The target is the head decoration protein.

Target sequence: MLNNTGIKKETYGSGKQILFAVEHQVSMGIVVDQSVGVTEETKKIAKAGTPLTGNIDARGTAFTAATTSTDSNAVGILLHDVDVTVDDNNGAILLFGFVNTNMIDDTTKAKITADVKKALPMITFAAC

Starting nanobody, numbered sequentially along its chain: EVQLVESGGRLVRTGGSLRLSCAASGYTYSTIITGWFRQAPGKEREVVAAILSIGDMPWYADSVKGRFTISRDNAKNTVYLQMNSLKPEDTAVYYCARKSYTGGMGLGSGDFDYWGQGTQVTVSS

A model of the two together, with the target as the first chain:
């Protein structure tokens, strides 16, 4: 296994990697709620970098977009794009790690507010 | 109910080293974060280090990076804080705390469910 959770991770979706220190991460499999997706042509895509909320101990219950204002409920960051065109779908949530914000699209990056960062002290965000 | 007991706090000289222990007993969550906090006189309680049960991944506040090391011994249900290169500014009551991942990944004192009684660390000039 290539990470400290024992989970080998591969590129999903568009092939983008949003992490800049891949071997120093904790991530877990989750269900991503269809509501997280944004329309892209004929598809609905939950975008890598989206702050998520949900129950880490009940990851089969779908995770939704976190609030991005004061007292954000974010519990992690969506690690890869997830196609939710038809229904909720499987994805991965980052709980600890090092995110390169230059690899996140501008609309999604705007959701990573100061309040979200305050809720996620174990995630480092940098433009590199 | 989870019980946390800190030990190891004492008087040490500047530049010295000290190891704190946090022994846990009782029922606990399967996915947990254990944190070390400190509270100096007249100041608010602040997190100095934390460790995730998944992967034993450590986190450190900037003020202690490179000087403090957090570690976990699952067989003993114990978390340690090795403190090196101690400074007078490190003088505080040190608390061990635990939370589940369910309440999020925040490391504020209000995010933690279970607390020990604290152990005093005093660093003299």
């Amino acid at each position: 296994m290539l990470n400290n959770t024992g989970i080998k991770k591969e590129t999903y979706g568009s092939g983008k990697q949003i992490l800049f220190a891949v071997e120093h991460q904790v991530s877990m499999g989750i269900v991503v709620d269809q509501s997280v997706g944004v329309t892209e042509e004929t598809k609905k895509i939950a975008k890598a970098g989206t702050p998520l909320t949900g129950n880490i101990d009940a990851r089969g219950t779908a995770f939704t977009a976190a609030t991005t204002s004061t007292d954000s409920n974010a519990v992690g960051i969506l690690l890869h794009d997830v196609d939710v065109t038809v229904d909720d779908n499987n994805g991965a949530i980052l709980l600890f790690g090092f995110v390169n914000t230059n690899m996140i699209d501008d609309t999604t990056k705007a959701k990573i507010t100061a309040d979200v960062k305050k809720a996620l002290p174990m995630i480092t965000f940098a433009a590199c | 109910e989870v019980q946390l007991v800190e030990s190891g706090g004492r008087l040490v000289r500047t530049g010295g080293s000290l190891r704190l222990s946090c022994a846990a007993s009782g029922y606990t969550y399967s996915t947990i974060i254990t944190g070390w906090f400190r509270q100096a006189p007249g100041k608010e309680r602040e997190v100095v280090a934390a460790i995730l049960s998944i992967g034993d991944m450590p986190w450190y506040a900037d003020s202690v990076k490179g000087r403090f090391t957090i570690s976990r011994d699952n067989a003993k249900n114990t978390v340690y804080l090795q403190m090196n290169s101690l400074k007078p500014e490190d003088t505080a009551v040190y608390y061990c705390a635990r939370k589940s991942y369910t309440g999020g990944m925040g490391l504020g004192s209000g995010d933690f469910d279970y607390w020990g009684q604290g152990t005093q660390v005093t660093v003299s000039s």

All structures and binding effects described here come from computational prediction, not from laboratory measurement.

Problem 1. With the starting nanobody as the reference, what does Ser30Tyr, in the CDR1 loop, do?

Solution. Computed binding is essentially unchanged. Serine only grazes target Asp57, and the larger tyrosine finds no lasting partner. Binder Leu52 loses contact with target Val26, and binder Met105 with target Leu95, at no evident cost. The reference stays.

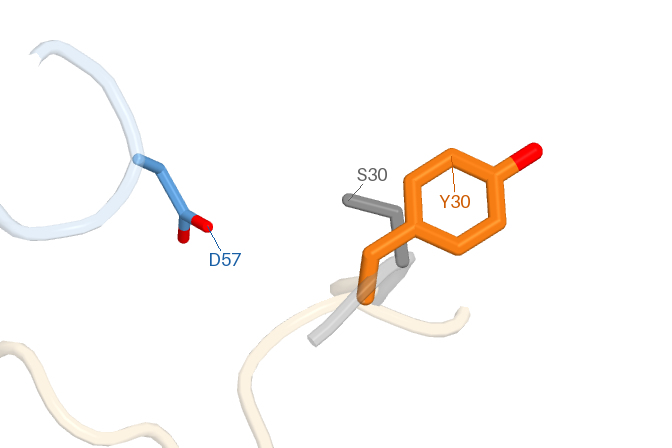
Ser30Tyr beside target Asp57, with the old side chain gray, the new one orange and target residues blue. Only one of the repeated predictions is pictured each time, with dashes for its possible hydrogen bonds; the description keeps to bonds found in a majority of the models.

Problem 2. How does Ile54Tyr, in CDR2, fare?

Solution. The mutant is predicted to bind about as tightly as the reference and is not kept. Isoleucine rests against target Val26 and Met28. Tyrosine keeps Met28, trades Val26 for target Ile56 and hydrogen-bonds to target Asp57. Those gains may be offset as binder Leu52 and Met105 leave target Phe96 and Leu95, respectively.

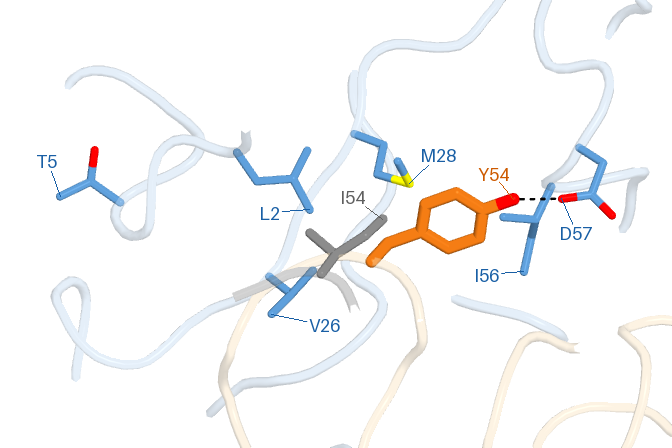
Ile54Tyr among target Val26, Met28, Ile56 and Asp57.

Problem 3. What follows from Trp59Leu in CDR2?

Solution. Computed binding goes down sharply. Tryptophan lies against target Phe96 and Met122 and hydrogen-bonds to the backbone of target Pro121, whereas the mutant cannot be placed reliably. Leucine has neither the broad ring nor its hydrogen-bond donor, so both features may matter.

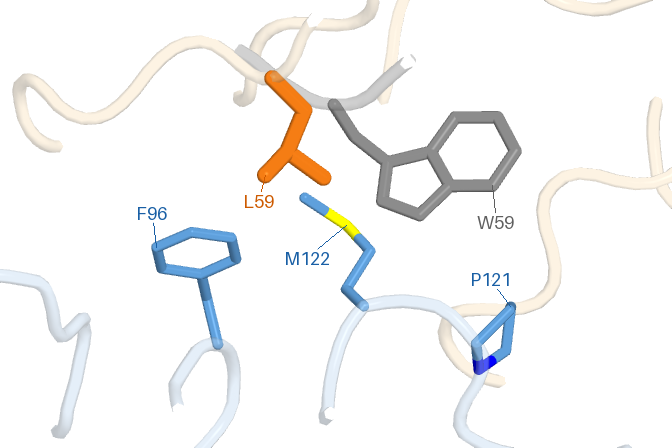
Trp59Leu with target Phe96, Pro121 and Met122.

Problem 4. What is the effect of Tyr29Ser/Met57Pro, spanning CDR1 and CDR2?

Solution. The pair is predicted to destabilize the complex severely. In the reference, binder Tyr29 has no stable partner, while Met57 covers target His24, Val26 and Phe96. No dependable binding geometry emerges for the mutant, and neither mutation can be blamed alone.

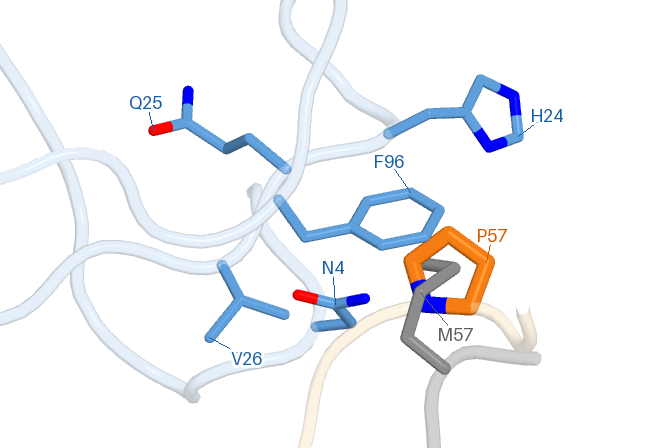
Met57Pro overlaid on the reference pose, near target His24, Val26 and Phe96.

Problem 5. How does Gly55Gln/Met57Ile/Leu107Val, in CDR2 and CDR3, compare?

Solution. It is predicted to bind far more weakly, and its placement is uncertain. Binder Gly55 has no regular contact to lose, but Leu107 meets target Pro121 and Met122, and Met57 covers the patch around target Val26. Shorter, beta-branched replacements may fit these surfaces poorly, although the added glutamine could also be responsible.

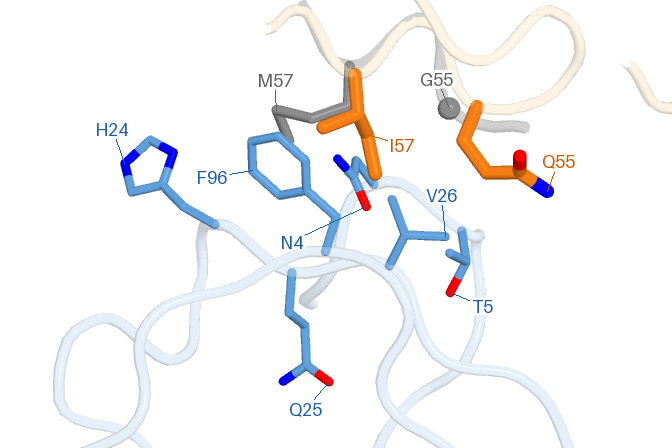
Met57Ile and Gly55Gln overlaid on the reference pose, near target His24, Val26 and Phe96.

Problem 6. What happens with Ile32Tyr/Met57Pro/Tyr101Phe, one mutation in each CDR?

Solution. The combination is computed to be strongly unfavorable. Binder Ile32 makes no persistent contact, while Tyr101 leans on target Ile56 and Leu95. Phenylalanine removes that tyrosine's hydroxyl, and proline constrains the CDR2 backbone. Without a trustworthy model of this complex, the cause remains open.

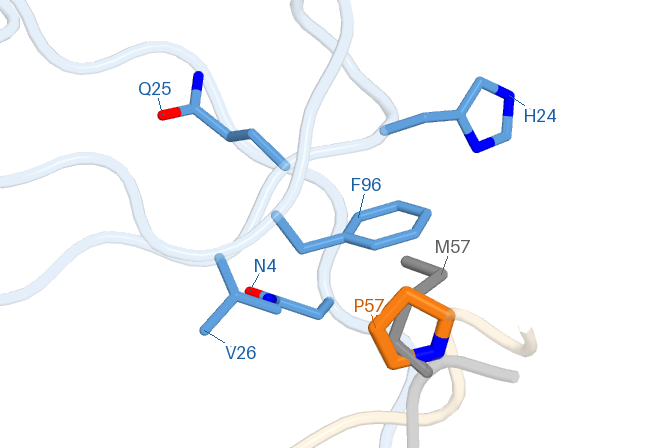
Met57Pro with target His24, Val26 and Phe96.

Problem 7. What does Tyr101Leu, in CDR3, do by itself?

Solution. Computed binding goes up, and this mutant becomes the reference. Leucine keeps tyrosine's contact with target Ile56 but gives up Leu95. Target Met122 gains binder Met105 and loses binder Leu107, while binder Leu52 leaves target Phe96. A compact aliphatic side chain may suit this nonpolar spot, though the contacts alone do not explain the gain.

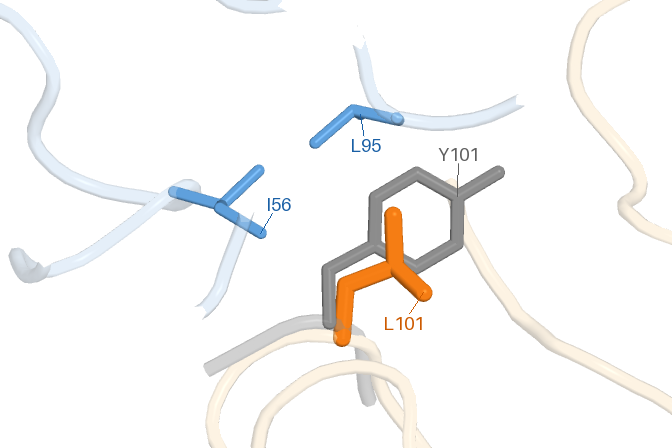
Tyr101Leu beside target Ile56 and Leu95.

Problem 8. How does Thr31Asn, in CDR1, affect the complex?

Solution. It is predicted to stabilize the complex and is carried forward. Thr31 hydrogen-bonds to target Asp57 in the starting design but no longer does so steadily in the reference. Asparagine makes that bond, probably because its amide donor reaches farther toward the carboxylate. Meanwhile, binder Met57 slips off target His24.

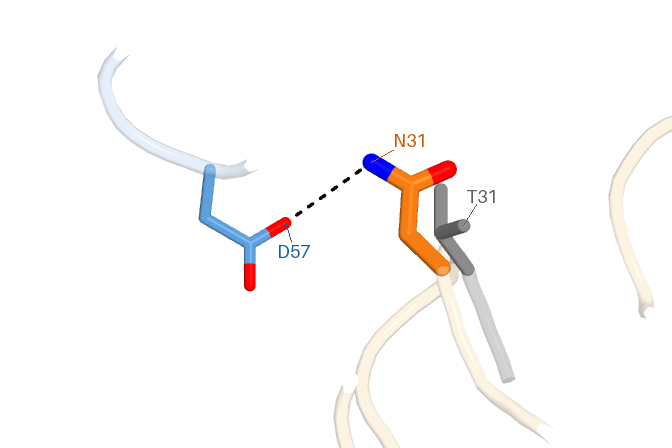
Thr31Asn beside target Asp57.

Problem 9. What results from Gly55Ile in CDR2?

Solution. Computed binding drops steeply, with no credible bound arrangement. Glycine has no consistent target contact here, so lost side-chain packing is not the explanation. The loop may need glycine's backbone freedom, or may lack room for a branched side chain.

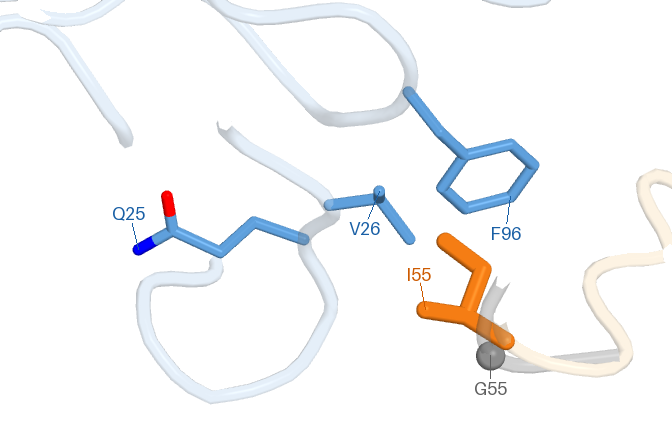
Gly55Ile overlaid on the reference pose, near target Gln25, Val26 and Phe96.

Problem 10. How does Gly55Tyr/Pro58Tyr/Leu107Tyr, in CDR2 and CDR3, fare?

Solution. This mutant is predicted to bind much more weakly and cannot be positioned with confidence. In the reference, Pro58 skims target Phe96, Leu107 rests on target Pro121, and Gly55 has no firm partner. The large rings could crowd the interface or distort the loops, but their separate effects are unresolved.

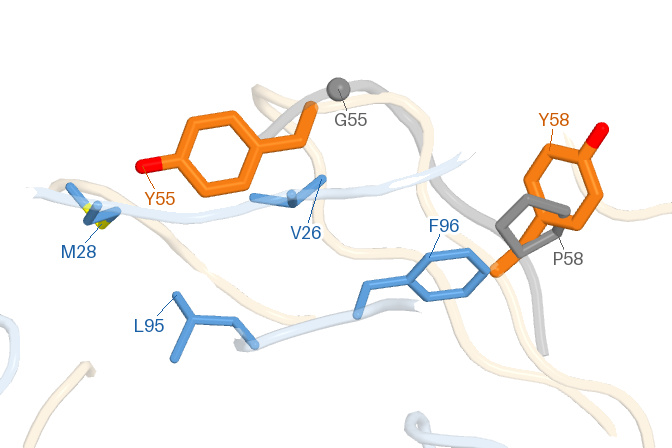
Gly55Tyr and Pro58Tyr overlaid on the reference pose, near target Val26, Met28, Leu95 and Phe96.

Problem 11. What does Tyr29Arg/Pro58Gly, in CDR1 and CDR2, do?

Solution. The pair is computed to be favorable and joins the reference. Unlike tyrosine, Arg29 brushes target Asp57, whose charge it complements. Gly58, like proline, only skims target Phe96. Binder Asn31 adds packing on target Ile56 and a backbone hydrogen bond to Asp57, and binder Met57 regains target His24. In exchange, binder Thr102 loses a hydrogen bond to Asp57 and binder Met105 leaves target Leu95. Charge attraction, loop relaxation or both could be responsible.

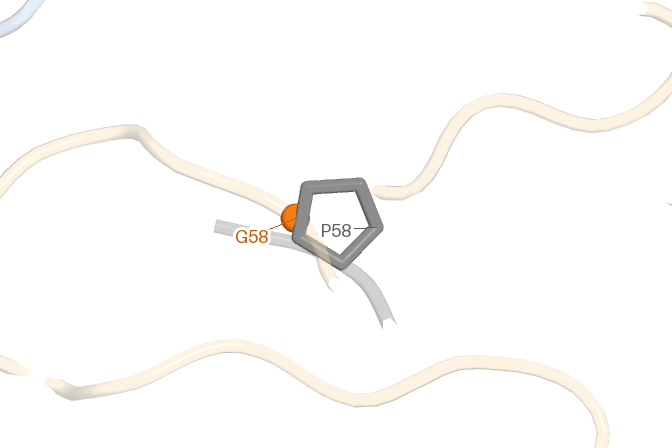
Pro58Gly, with no target residue near enough to draw.

Problem 12. What comes of Ser30Asn/Ile51Arg/Met105Val, across all three CDRs?

Solution. Computed binding goes down greatly. Asn30 loses serine's faint contact with target Asp57, and Arg51, like isoleucine, scarcely reaches target Met122. Val105 keeps methionine's contact with target Leu120 but exchanges target Val75 for Met122. Lost reach toward Val75 or a charge replacing nonpolar Ile51 might be costly, but neither is tested alone.

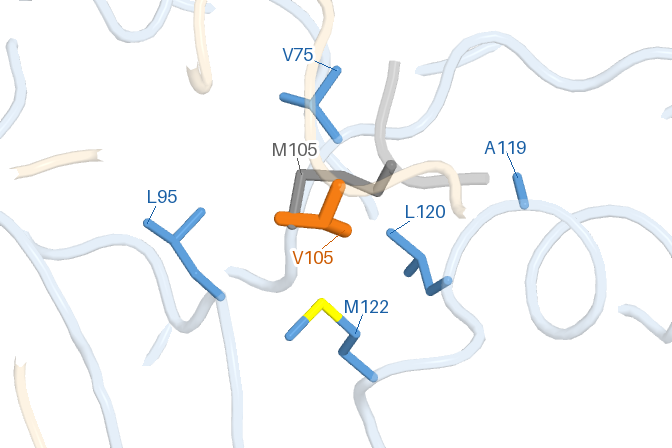
Met105Val among target Val75, Leu95, Leu120 and Met122.

Problem 13. How does Gly55His, in CDR2, compare with the reference?

Solution. It is predicted to bind more weakly. Glycine now lightly touches target Thr5 and Val26. Histidine settles against Val26, but binder Met57 loses its own contact there. As with isoleucine, a side chain at this position seems to disturb the loop's fit.

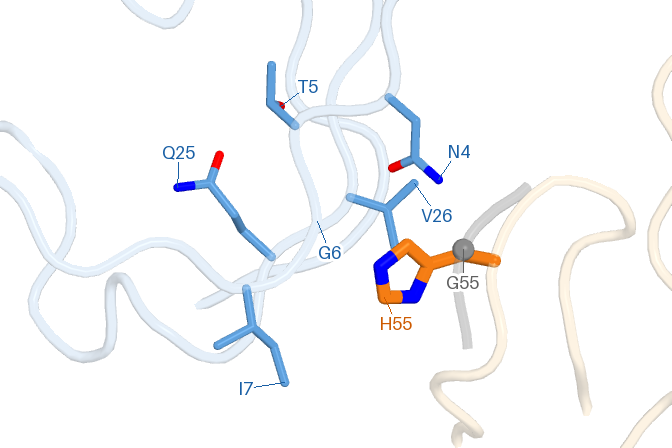
Gly55His near target Thr5, Gln25 and Val26.

Problem 14. What is the effect of Ile54Leu/Leu101Gly/Met105Arg, in CDR2 and CDR3?

Solution. It is predicted to destabilize the complex greatly, leaving no reliable pose. The original residues all make nonpolar contacts: Ile54 with target Val26 and Met28, Leu101 with target Ile56, and Met105 with target Val75 and Leu120. Reshaping the first, deleting the second side chain and charging the third could each contribute.

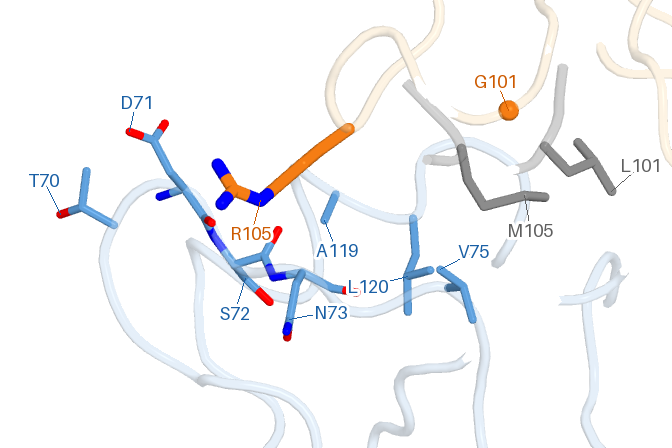
Met105Arg and Leu101Gly overlaid on the reference pose, near target Asp71, Val75 and Leu120.

Problem 15. What happens with Leu52Tyr in CDR2?

Solution. The mutation is computed to be highly unfavorable. Tyrosine retains leucine's contacts with target Val26 and Met122, adds target Leu95 and Phe96, and hydrogen-bonds to the Leu95 backbone. Binder Ile33, however, loses target Met122. The contacts do not readily explain so large a penalty, though fitting the ring may strain its surroundings.

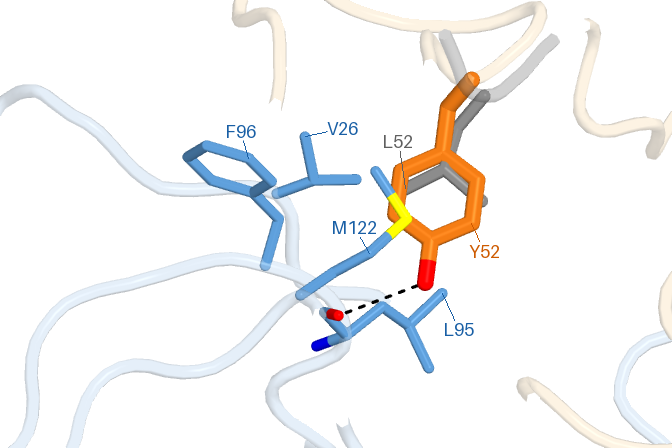
Leu52Tyr among target Val26, Leu95, Phe96 and Met122.

Problem 16. What does Gly58Tyr, in CDR2, do?

Solution. Computed binding falls a long way, and the mutant has no well-defined position on the target. Glycine only grazes target Phe96, as proline did. Both mutants carrying Tyr58 fare badly, suggesting little room for a large ring here.

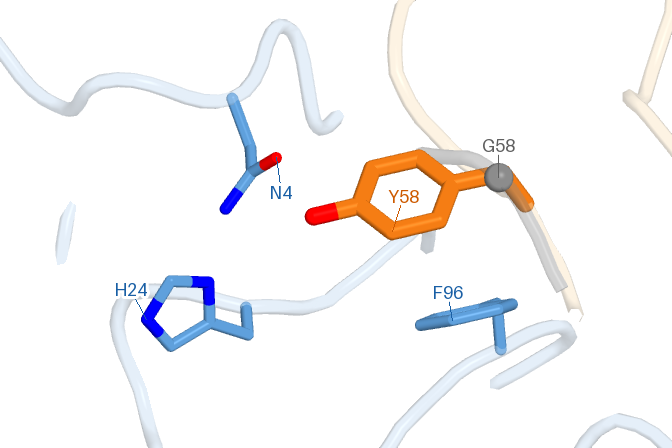
Gly58Tyr overlaid on the reference pose, near target Asn4, His24 and Phe96.

Problem 17. How does Asn31Val/Ile32Tyr/Met57Pro, in CDR1 and CDR2, fare?

Solution. The mutant is predicted to bind more tightly and becomes the reference. Val31 gives up asparagine's hydrogen bonds to target Asp57, keeps target Ile56 and adds target Met28, while binder Arg29 forms a salt bridge with Asp57. Tyr32, like isoleucine, has no lasting partner. Pro57 covers target His24, Val26 and Phe96 as methionine did, and binder Leu107 loses contact with target Met122.

Valine on nonpolar surface and arginine on the carboxylate may be a better division of labor, but no mutation is isolated. Pro57 also appears in two strongly unfavorable mutants, once with Tyr32, so the accompanying sequence apparently matters.

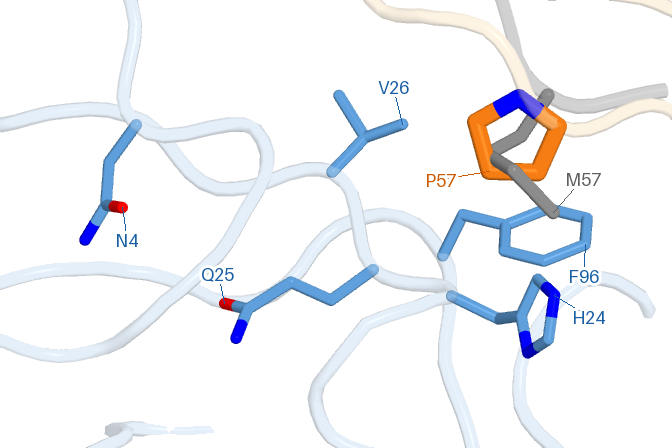
Met57Pro beside target His24, Val26 and Phe96.

Problem 18. What follows from Ile54Glu/Met105Ile, in CDR2 and CDR3?

Solution. Computed binding goes down heavily, and the reference stays. Glu54 hardly reaches target Val26 and Met28, where isoleucine packed. Ile105 preserves methionine's contacts with target Val75 and Leu120, and binder Leu107 regains target Met122. A carboxylate facing nonpolar surface is the likelier cause, although the mutations are not separated.

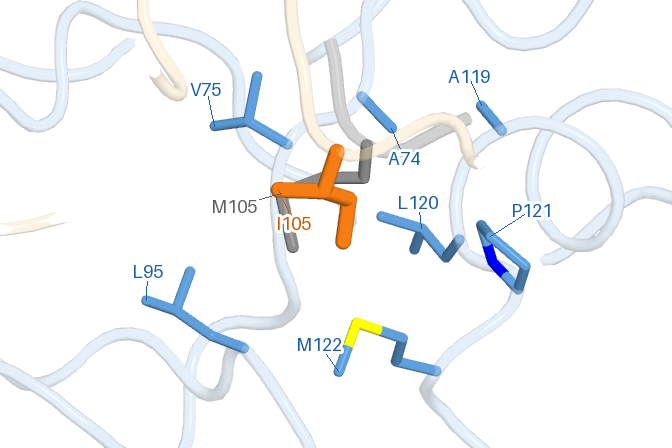
Met105Ile among target Val75, Leu120 and Met122.

The best design in this ranked series is Tyr29Arg/Thr31Val/Ile32Tyr/Met57Pro/Pro58Gly/Tyr101Leu, which has a confidently modelled interface and is predicted to bind far more tightly than the starting nanobody.

Its sequence: EVQLVESGGRLVRTGGSLRLSCAASGYTRSVYITGWFRQAPGKEREVVAAILSIGDPGWYADSVKGRFTISRDNAKNTVYLQMNSLKPEDTAVYYCARKSLTGGMGLGSGDFDYWGQGTQVTVSS

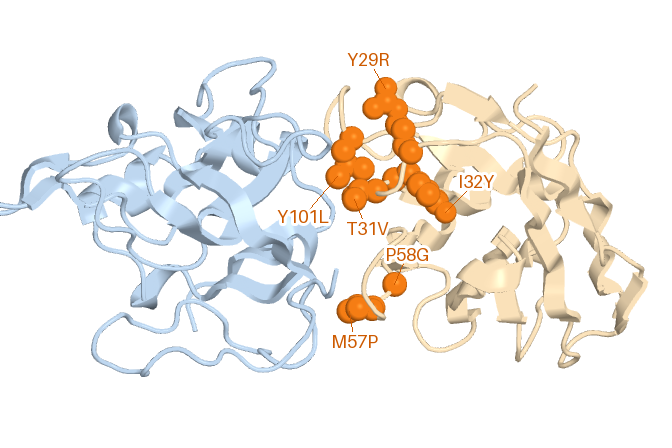
The whole final complex, with the target pale blue, the binder pale orange and side chains that differ from the start as orange spheres.

For this target, the predictions favor a largely nonpolar binding surface with a few well-placed polar contacts. In CDR2, Leu52, Ile54 and Pro57 surround target Val26 with moderately sized hydrophobic side chains, while Trp59 lies on target Met122 and hydrogen-bonds to the backbone of target Pro121. In CDR1, aliphatic Val31 meets target Met28 and Ile56, Ile33 meets target Met122, and positively charged Arg29 pairs with target Asp57. CDR3 supplies further hydrophobic cover, with Leu101 on target Ile56, Met105 on target Val75 and Leu120, and Leu107 on target Pro121.

The predictions also favor keeping glycine at binder position 55 and a small residue at 58. They disfavor tyrosine at 52 or 58 and leucine in place of Trp59. Charges at binder positions 51, 54 and 105 also look risky, though that evidence comes only from combined mutations.